# Designing a minibinder for a Bacillus paralicheniformis carbohydrate-binding protein

Target sequence: MIGSSTTDIRKTKRIFVQGETIRERNLRRQTNAENYDDYKGVLITEESKYGGDAVKSSTANAWIAFHDVRFKGEKRIKAKVASRGGGEIGIFLDHPQKGKQIGSLKVPDTSGLQNWKTIKASVRKSAGTHRIYFVFKGKVAIDTFQFER

Starting binder: MSERERIEAAVRELFAAQGMTIEFSEDARSVDITMAESVKLPQSNQQVVNDWFRNMRRIEREAAAAQ

Backbone model:
């Protein structure tokens, strides 16, 4: 499109439900962090036009939650994350403070909340249906995640 | 007017006040939000969408339980 000027352009963003009508979420599929079911102290931001939206912490003890998550002994999590200064995302079952912590994503300093890096961490095996909480420490962002065997 | 229709009307009005259009899929599994290219979807609007999904799941569950 060389030499062409454009007028105001509209965009359409499609949002899909996560775990909406199935009784159990399948988090072995890549999941957009912005599709949380509940939250505290986070902001949704578009960090890249081609990368979609992400979730970043905006207060101390920020978290996002996913409801009705069925676990079948997953022992790893892969997540696309960013941080200014480094941080951590704790992974808790059923309650963001009193729940069992099953893992932790140690987010390296990527020198900016738009500088994405994929990291992996071990998680304690779980079974059954739970709420899962990602509890944010530091200036961190998460774009997507996926639990793995 | 059904509960779903009342909720969607309120959501449409809220989005329209911000210069955005929202369309709800018939199966309640997606929404399409149309806005100016320069606009970022506010967090509060994302929460309204998440609330709509929760309400649709509740309505569907209640309808199934009444069968």

All structures and binding effects described here are computed, not measured.

## The second strand and second helix

Q: Binder Ala36, in the second strand, grazes target Ile9, Arg10 and Lys11, while Gln46, in the second helix, rests against target Ile44. What do Ala36→Pro and Gln46→Arg do together?

A: The pair is predicted to boost binding greatly, and this mutant becomes the current lead. Pro36 makes only light contact, but Arg46 lies against target Ile15, Glu34 and Ile44, hydrogen-bonds to Asn35 and forms a salt bridge with Asp53. Arginine's reach and charge plausibly suit this patch, though neither mutation is tested alone.

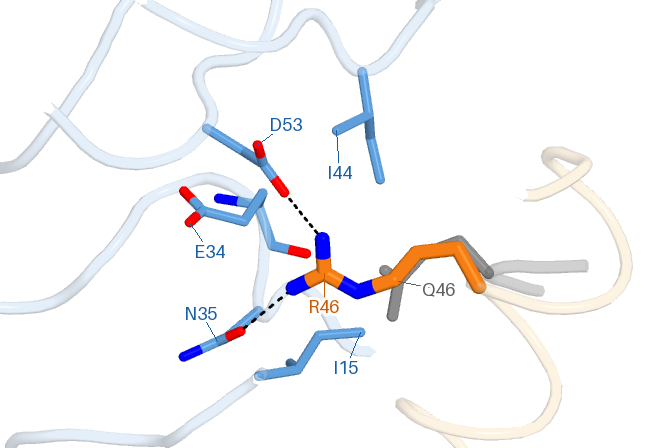
Gln46→Arg, with the old side chain gray, the new one orange, and target Ile15, Glu34, Asn35, Ile44 and Asp53 blue. Here and below, any dashes link polar atoms that lie close in one sampled model; only those that persist from model to model count as bonds in the text.

Q: Binder Arg46 now makes both nonpolar and polar contacts. How does Arg46→Leu fare?

A: It is predicted to diminish binding sharply. No reliable bound arrangement emerges, perhaps because leucine is shorter and cannot bond to target Asn35 or Asp53 as arginine does.

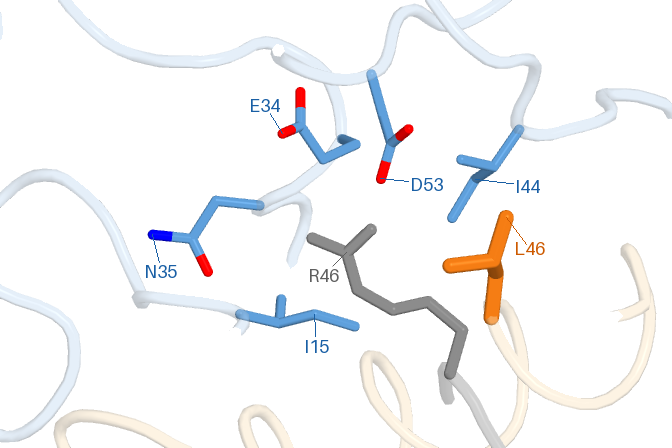
Arg46→Leu beside target Ile15, Asn35, Ile44 and Asp53.

Q: In the strand, binder Met35 touches target Lys11 and shares a backbone hydrogen bond with it. What follows from Met35→Pro?

A: Predicted binding is greatly diminished, and the binder cannot be placed with confidence. Proline lacks a backbone NH and fits strands poorly, so it probably disrupts the pairing.

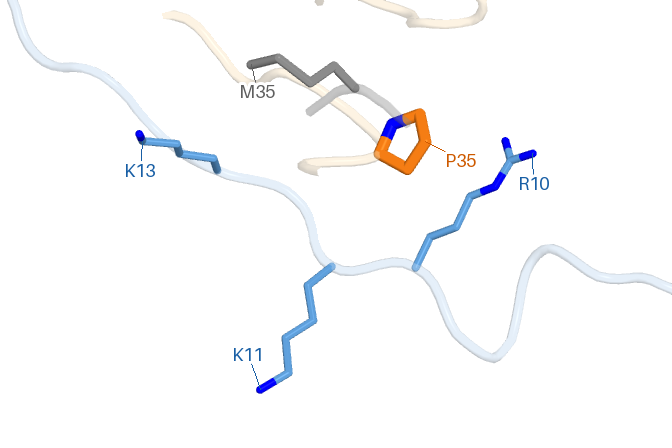
Met35→Pro beside target Arg10, Lys11 and Lys13.

## The late helix and mid-strand

Q: In the helix, binder Arg57 forms salt bridges with target Glu20, Asp37 and Asp68, touches Arg23 and lies near the like-charged Arg25. What does Arg57→Tyr do?

A: This mutation is predicted to diminish binding strongly. Tyrosine contacts target Ile22 and Arg23 and hydrogen-bonds to the latter's backbone, but the salt bridges vanish, and binder Arg61 loses its bonds too. The acidic cluster appears to need a positive partner.

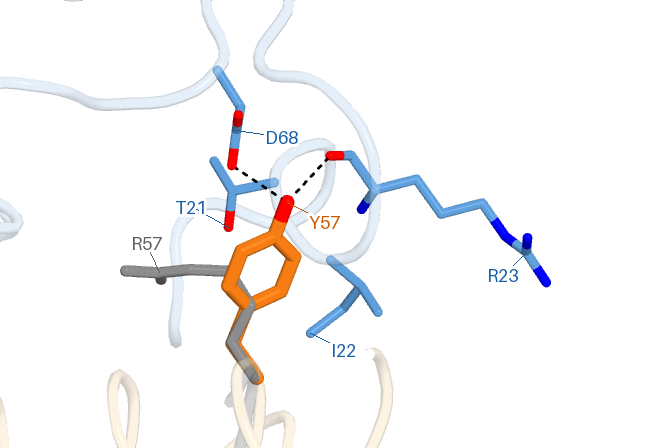
Arg57→Tyr near target Ile22, Arg23 and Asp68, with the old binder overlaid on the new pose.

Q: Binder Ile33 pairs with target Lys13 through a backbone hydrogen bond. What happens with Ile33→Lys?

A: Binding is predicted to diminish steeply, with no dependable model of the complex. A flexible, charged side chain may support the strand less well than branched, nonpolar isoleucine.

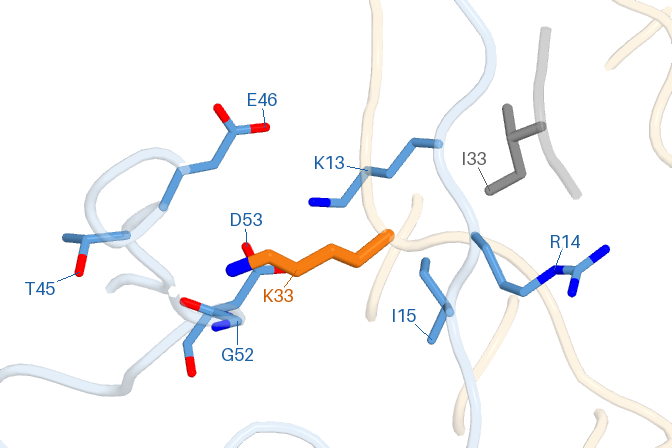
Ile33→Lys overlaid on the earlier pose, near target Lys13, Ile15 and Asp53.

Q: How does Ile33→Pro fare at the same backbone pairing with target Lys13?

A: It too is predicted to diminish binding greatly, leaving the binder's placement uncertain. Proline's ring probably interferes with strand geometry and hydrogen bonding.

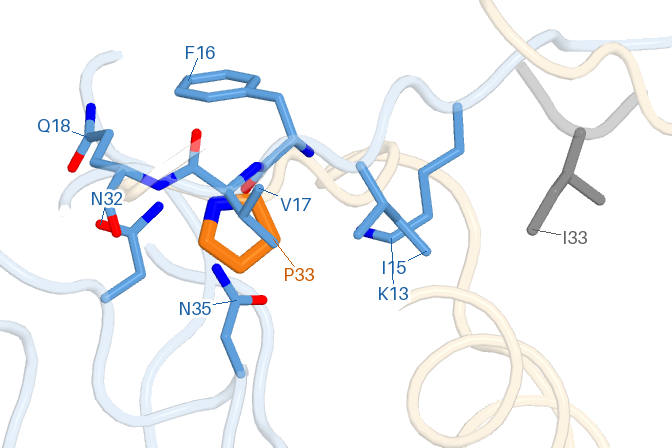
Ile33→Pro overlaid on the earlier pose, near target Lys13, Ile15 and Phe16.

Q: In the helix, binder Arg54 touches target Asp37 and hydrogen-bonds to its backbone. What is the effect of Arg54→Lys?

A: The swap is predicted to boost binding and joins the current lead. Lysine keeps the positive charge and still touches Asp37, without the hydrogen bond in this model. The contacts do not explain the gain.

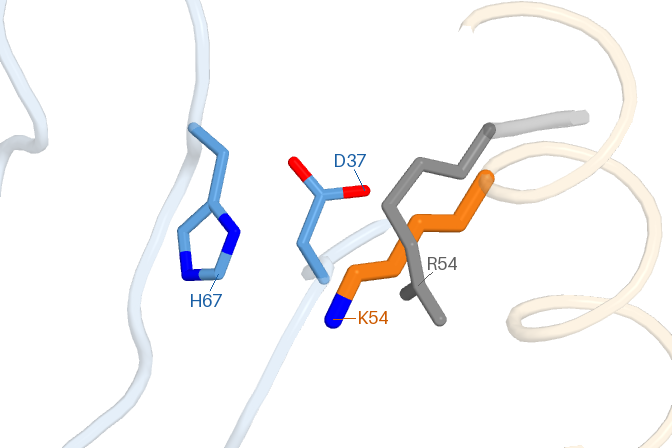
Arg54→Lys beside target Asp37 and His67.

Q: Binder Ile33 still pairs with the backbone of target Lys13. What does Ile33→Ala do?

A: Predicted binding diminishes sharply, and no convincing complex forms. Alanine can make the same backbone bonds, so isoleucine's side chain seems to matter, perhaps by holding the strand in shape.

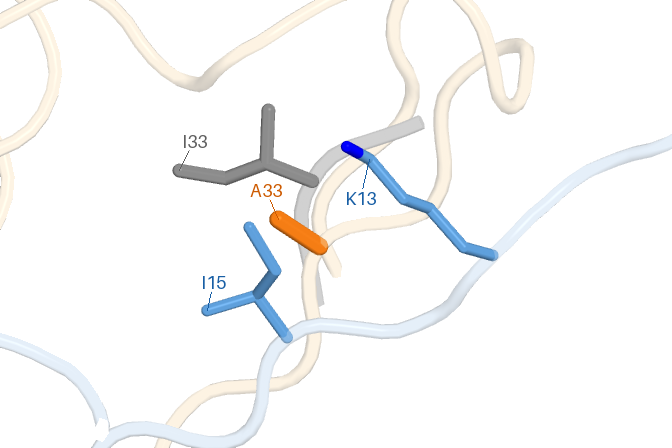
Ile33→Ala beside target Lys13 and Ile15.

## The helix ends and connecting loop

Q: Early in the helix, binder Gln43 touches target Leu43 and hydrogen-bonds to the Val42 backbone. Toward the other end, binder Glu60 touches target Ile22 and forms a salt bridge with Arg23. What about Gln43→Ala with Glu60→Arg?

A: Together they are predicted to diminish binding greatly. Ala43 touches target Ile44, and Arg60 finds no lasting partner. Binder Lys54 gains a salt bridge to target Asp38, but binder Asn50 and Arg57 lose contacts. Charge reversal beside target Arg23 is a plausible cause, though the mutations cannot be judged separately.

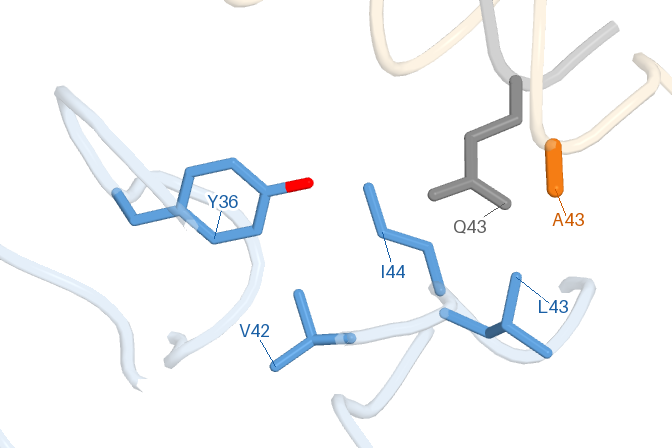
Gln43→Ala beside target Tyr36, Val42, Leu43 and Ile44.

Q: In the loop, binder Glu37 touches target Ile9, and its backbone hydrogen-bonds to Ile9 and Lys11. What does Glu37→Phe change?

A: Predicted binding is essentially unchanged, so the current lead keeps Glu37. Phenylalanine retains these interactions and adds packing against Lys11, suggesting that the backbone does most of the work here.

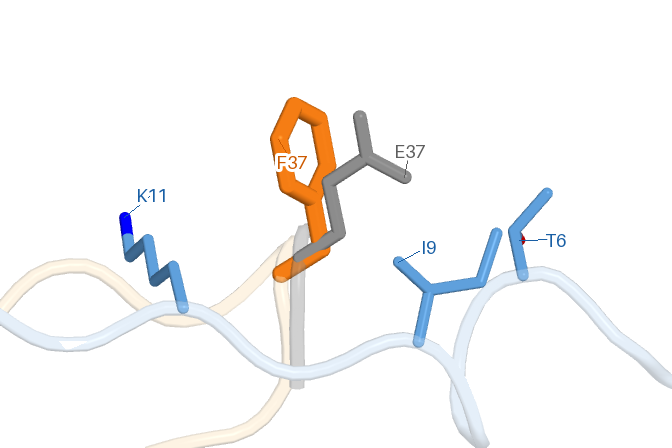
Glu37→Phe beside target Thr6, Ile9 and Lys11.

Q: Late in the helix, binder Arg61 hydrogen-bonds to the backbone of target Arg23 and forms a salt bridge with Asp68. How does Arg61→Pro fare?

A: Proline is predicted to diminish binding severely. It makes no stable target contact and may also distort the helix.

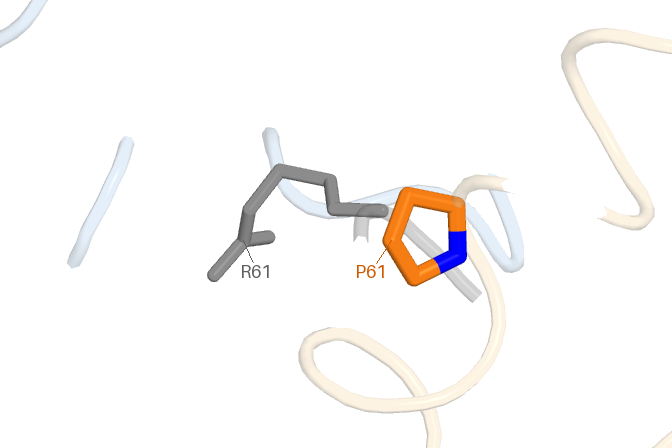
Arg61→Pro, with the old binder overlaid on the new pose.

## The helix face and paired strand

Q: Binder Gln47, in the helix, lies against target Tyr39. What comes of Gln47→His?

A: Histidine is predicted to boost binding and is carried into the current lead. It contacts target Tyr36 and Tyr39 and hydrogen-bonds to Tyr36. A polar ring likely suits these tyrosines by offering both a flat surface and a bonding partner.

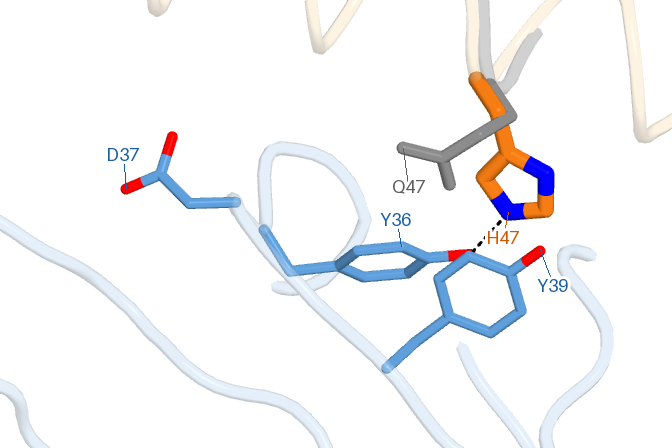
Gln47→His beside target Tyr36, Asp37 and Tyr39.

Q: In mid-helix, binder Phe53 covers target Ile15, Phe16 and Val17. What does Phe53→Ile do?

A: Binding is predicted to diminish. Isoleucine reaches only Val17, and binder Glu60 loses its salt bridge to target Arg23. The smaller side chain apparently cannot span this hydrophobic patch.

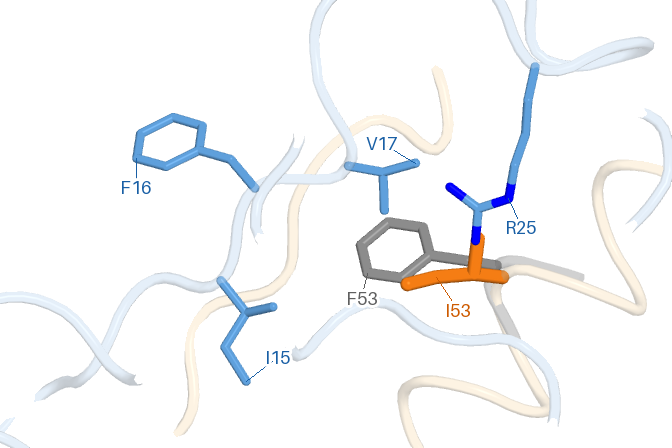
Phe53→Ile beside target Ile15, Phe16, Val17 and Arg25.

Q: Where binder Ile33 pairs with the backbone of target Lys13, what is the effect of Ile33→Phe?

A: It is predicted to diminish binding greatly. The ring touches target Lys13 and Ile15 and the backbone bond survives, but binder Asp32, Leu41 and Glu60 each lose a contact. Taken with lysine, proline and alanine, this suggests that isoleucine's particular shape matters more than added target contact.

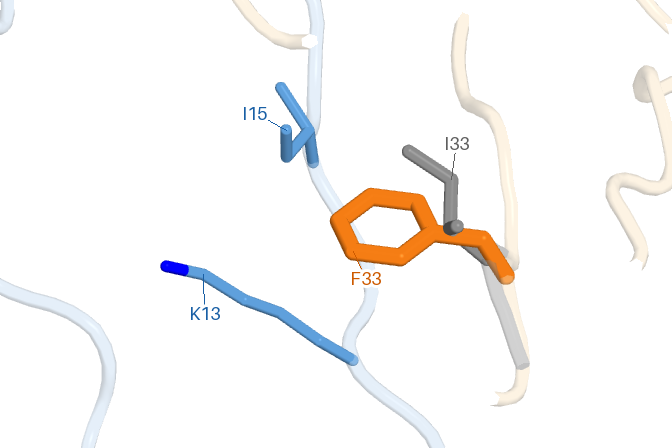
Ile33→Phe beside target Lys13 and Ile15.

Q: In the strand, binder Asp32 touches target Thr12 and forms a salt bridge with Arg14. What follows from Asp32→Glu?

A: Predicted binding is sharply diminished. The salt bridge persists, but the binder shifts: its Arg29 finds new partners, and backbone bonds from the binder to target Arg10, Ile15 and Val17 disappear. One extra methylene may push the strands out of alignment.

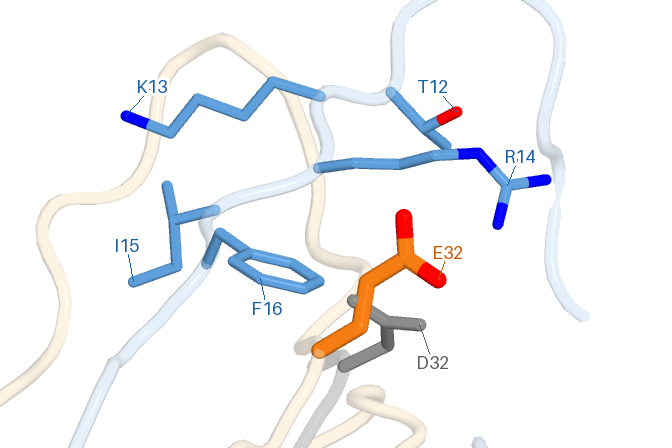
Asp32→Glu beside target Thr12, Arg14 and Ile15.

Q: Binder Glu37 bonds through its backbone to target Ile9 and Lys11, while binder Arg46 engages target Ile15, Glu34, Asn35, Ile44 and Asp53. What do Glu37→Pro and Arg46→Met do together?

A: The combination is predicted to diminish binding strongly. Pro37 still touches Ile9 and bonds to Lys11 but loses the Ile9 backbone pairing. Met46 keeps the packing without the bonds to Asn35 and Asp53. Either loss, or both, could be responsible.

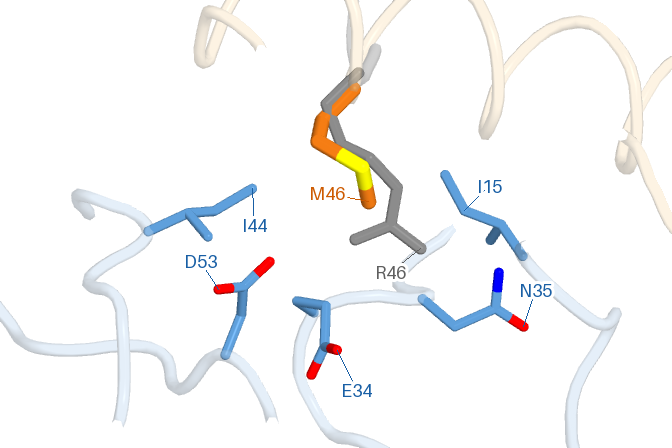
Arg46→Met beside target Ile15, Asn35, Ile44 and Asp53.

## The whole interface

The best design carries Ala36→Pro, Gln46→Arg, Gln47→His and Arg54→Lys, which together are predicted to boost binding greatly over the start.

Final binder: MSERERIEAAVRELFAAQGMTIEFSEDARSVDITMPESVKLPQSNRHVVNDWFKNMRRIEREAAAAQ

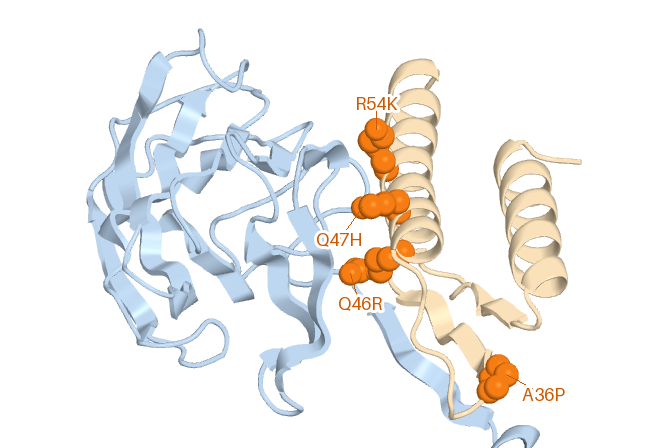
The final complex, with the target pale blue, the binder pale orange and the mutated side chains as orange spheres.

The predictions favor a binder whose backbone at positions 29, 31, 33, 35 and 37 pairs with the target from Ile9 to Val17. Along this stretch they prefer a short acidic side chain at 32 and isoleucine at 33, while 37 accepts glutamate or phenylalanine.

On the binder's helix, they favor arginine at 46 to reach target Asp53, histidine at 47 against the tyrosines, and a broad aromatic ring at 53 over the hydrophobic patch. Lysine at 54 and arginines at 57 and 61 suit the acidic surface around target Asp37 and Asp68.

They disfavor proline at 33, 35 or 61, a longer acid at 32, a smaller side chain at 53, and loss of positive charge at 46 or 57.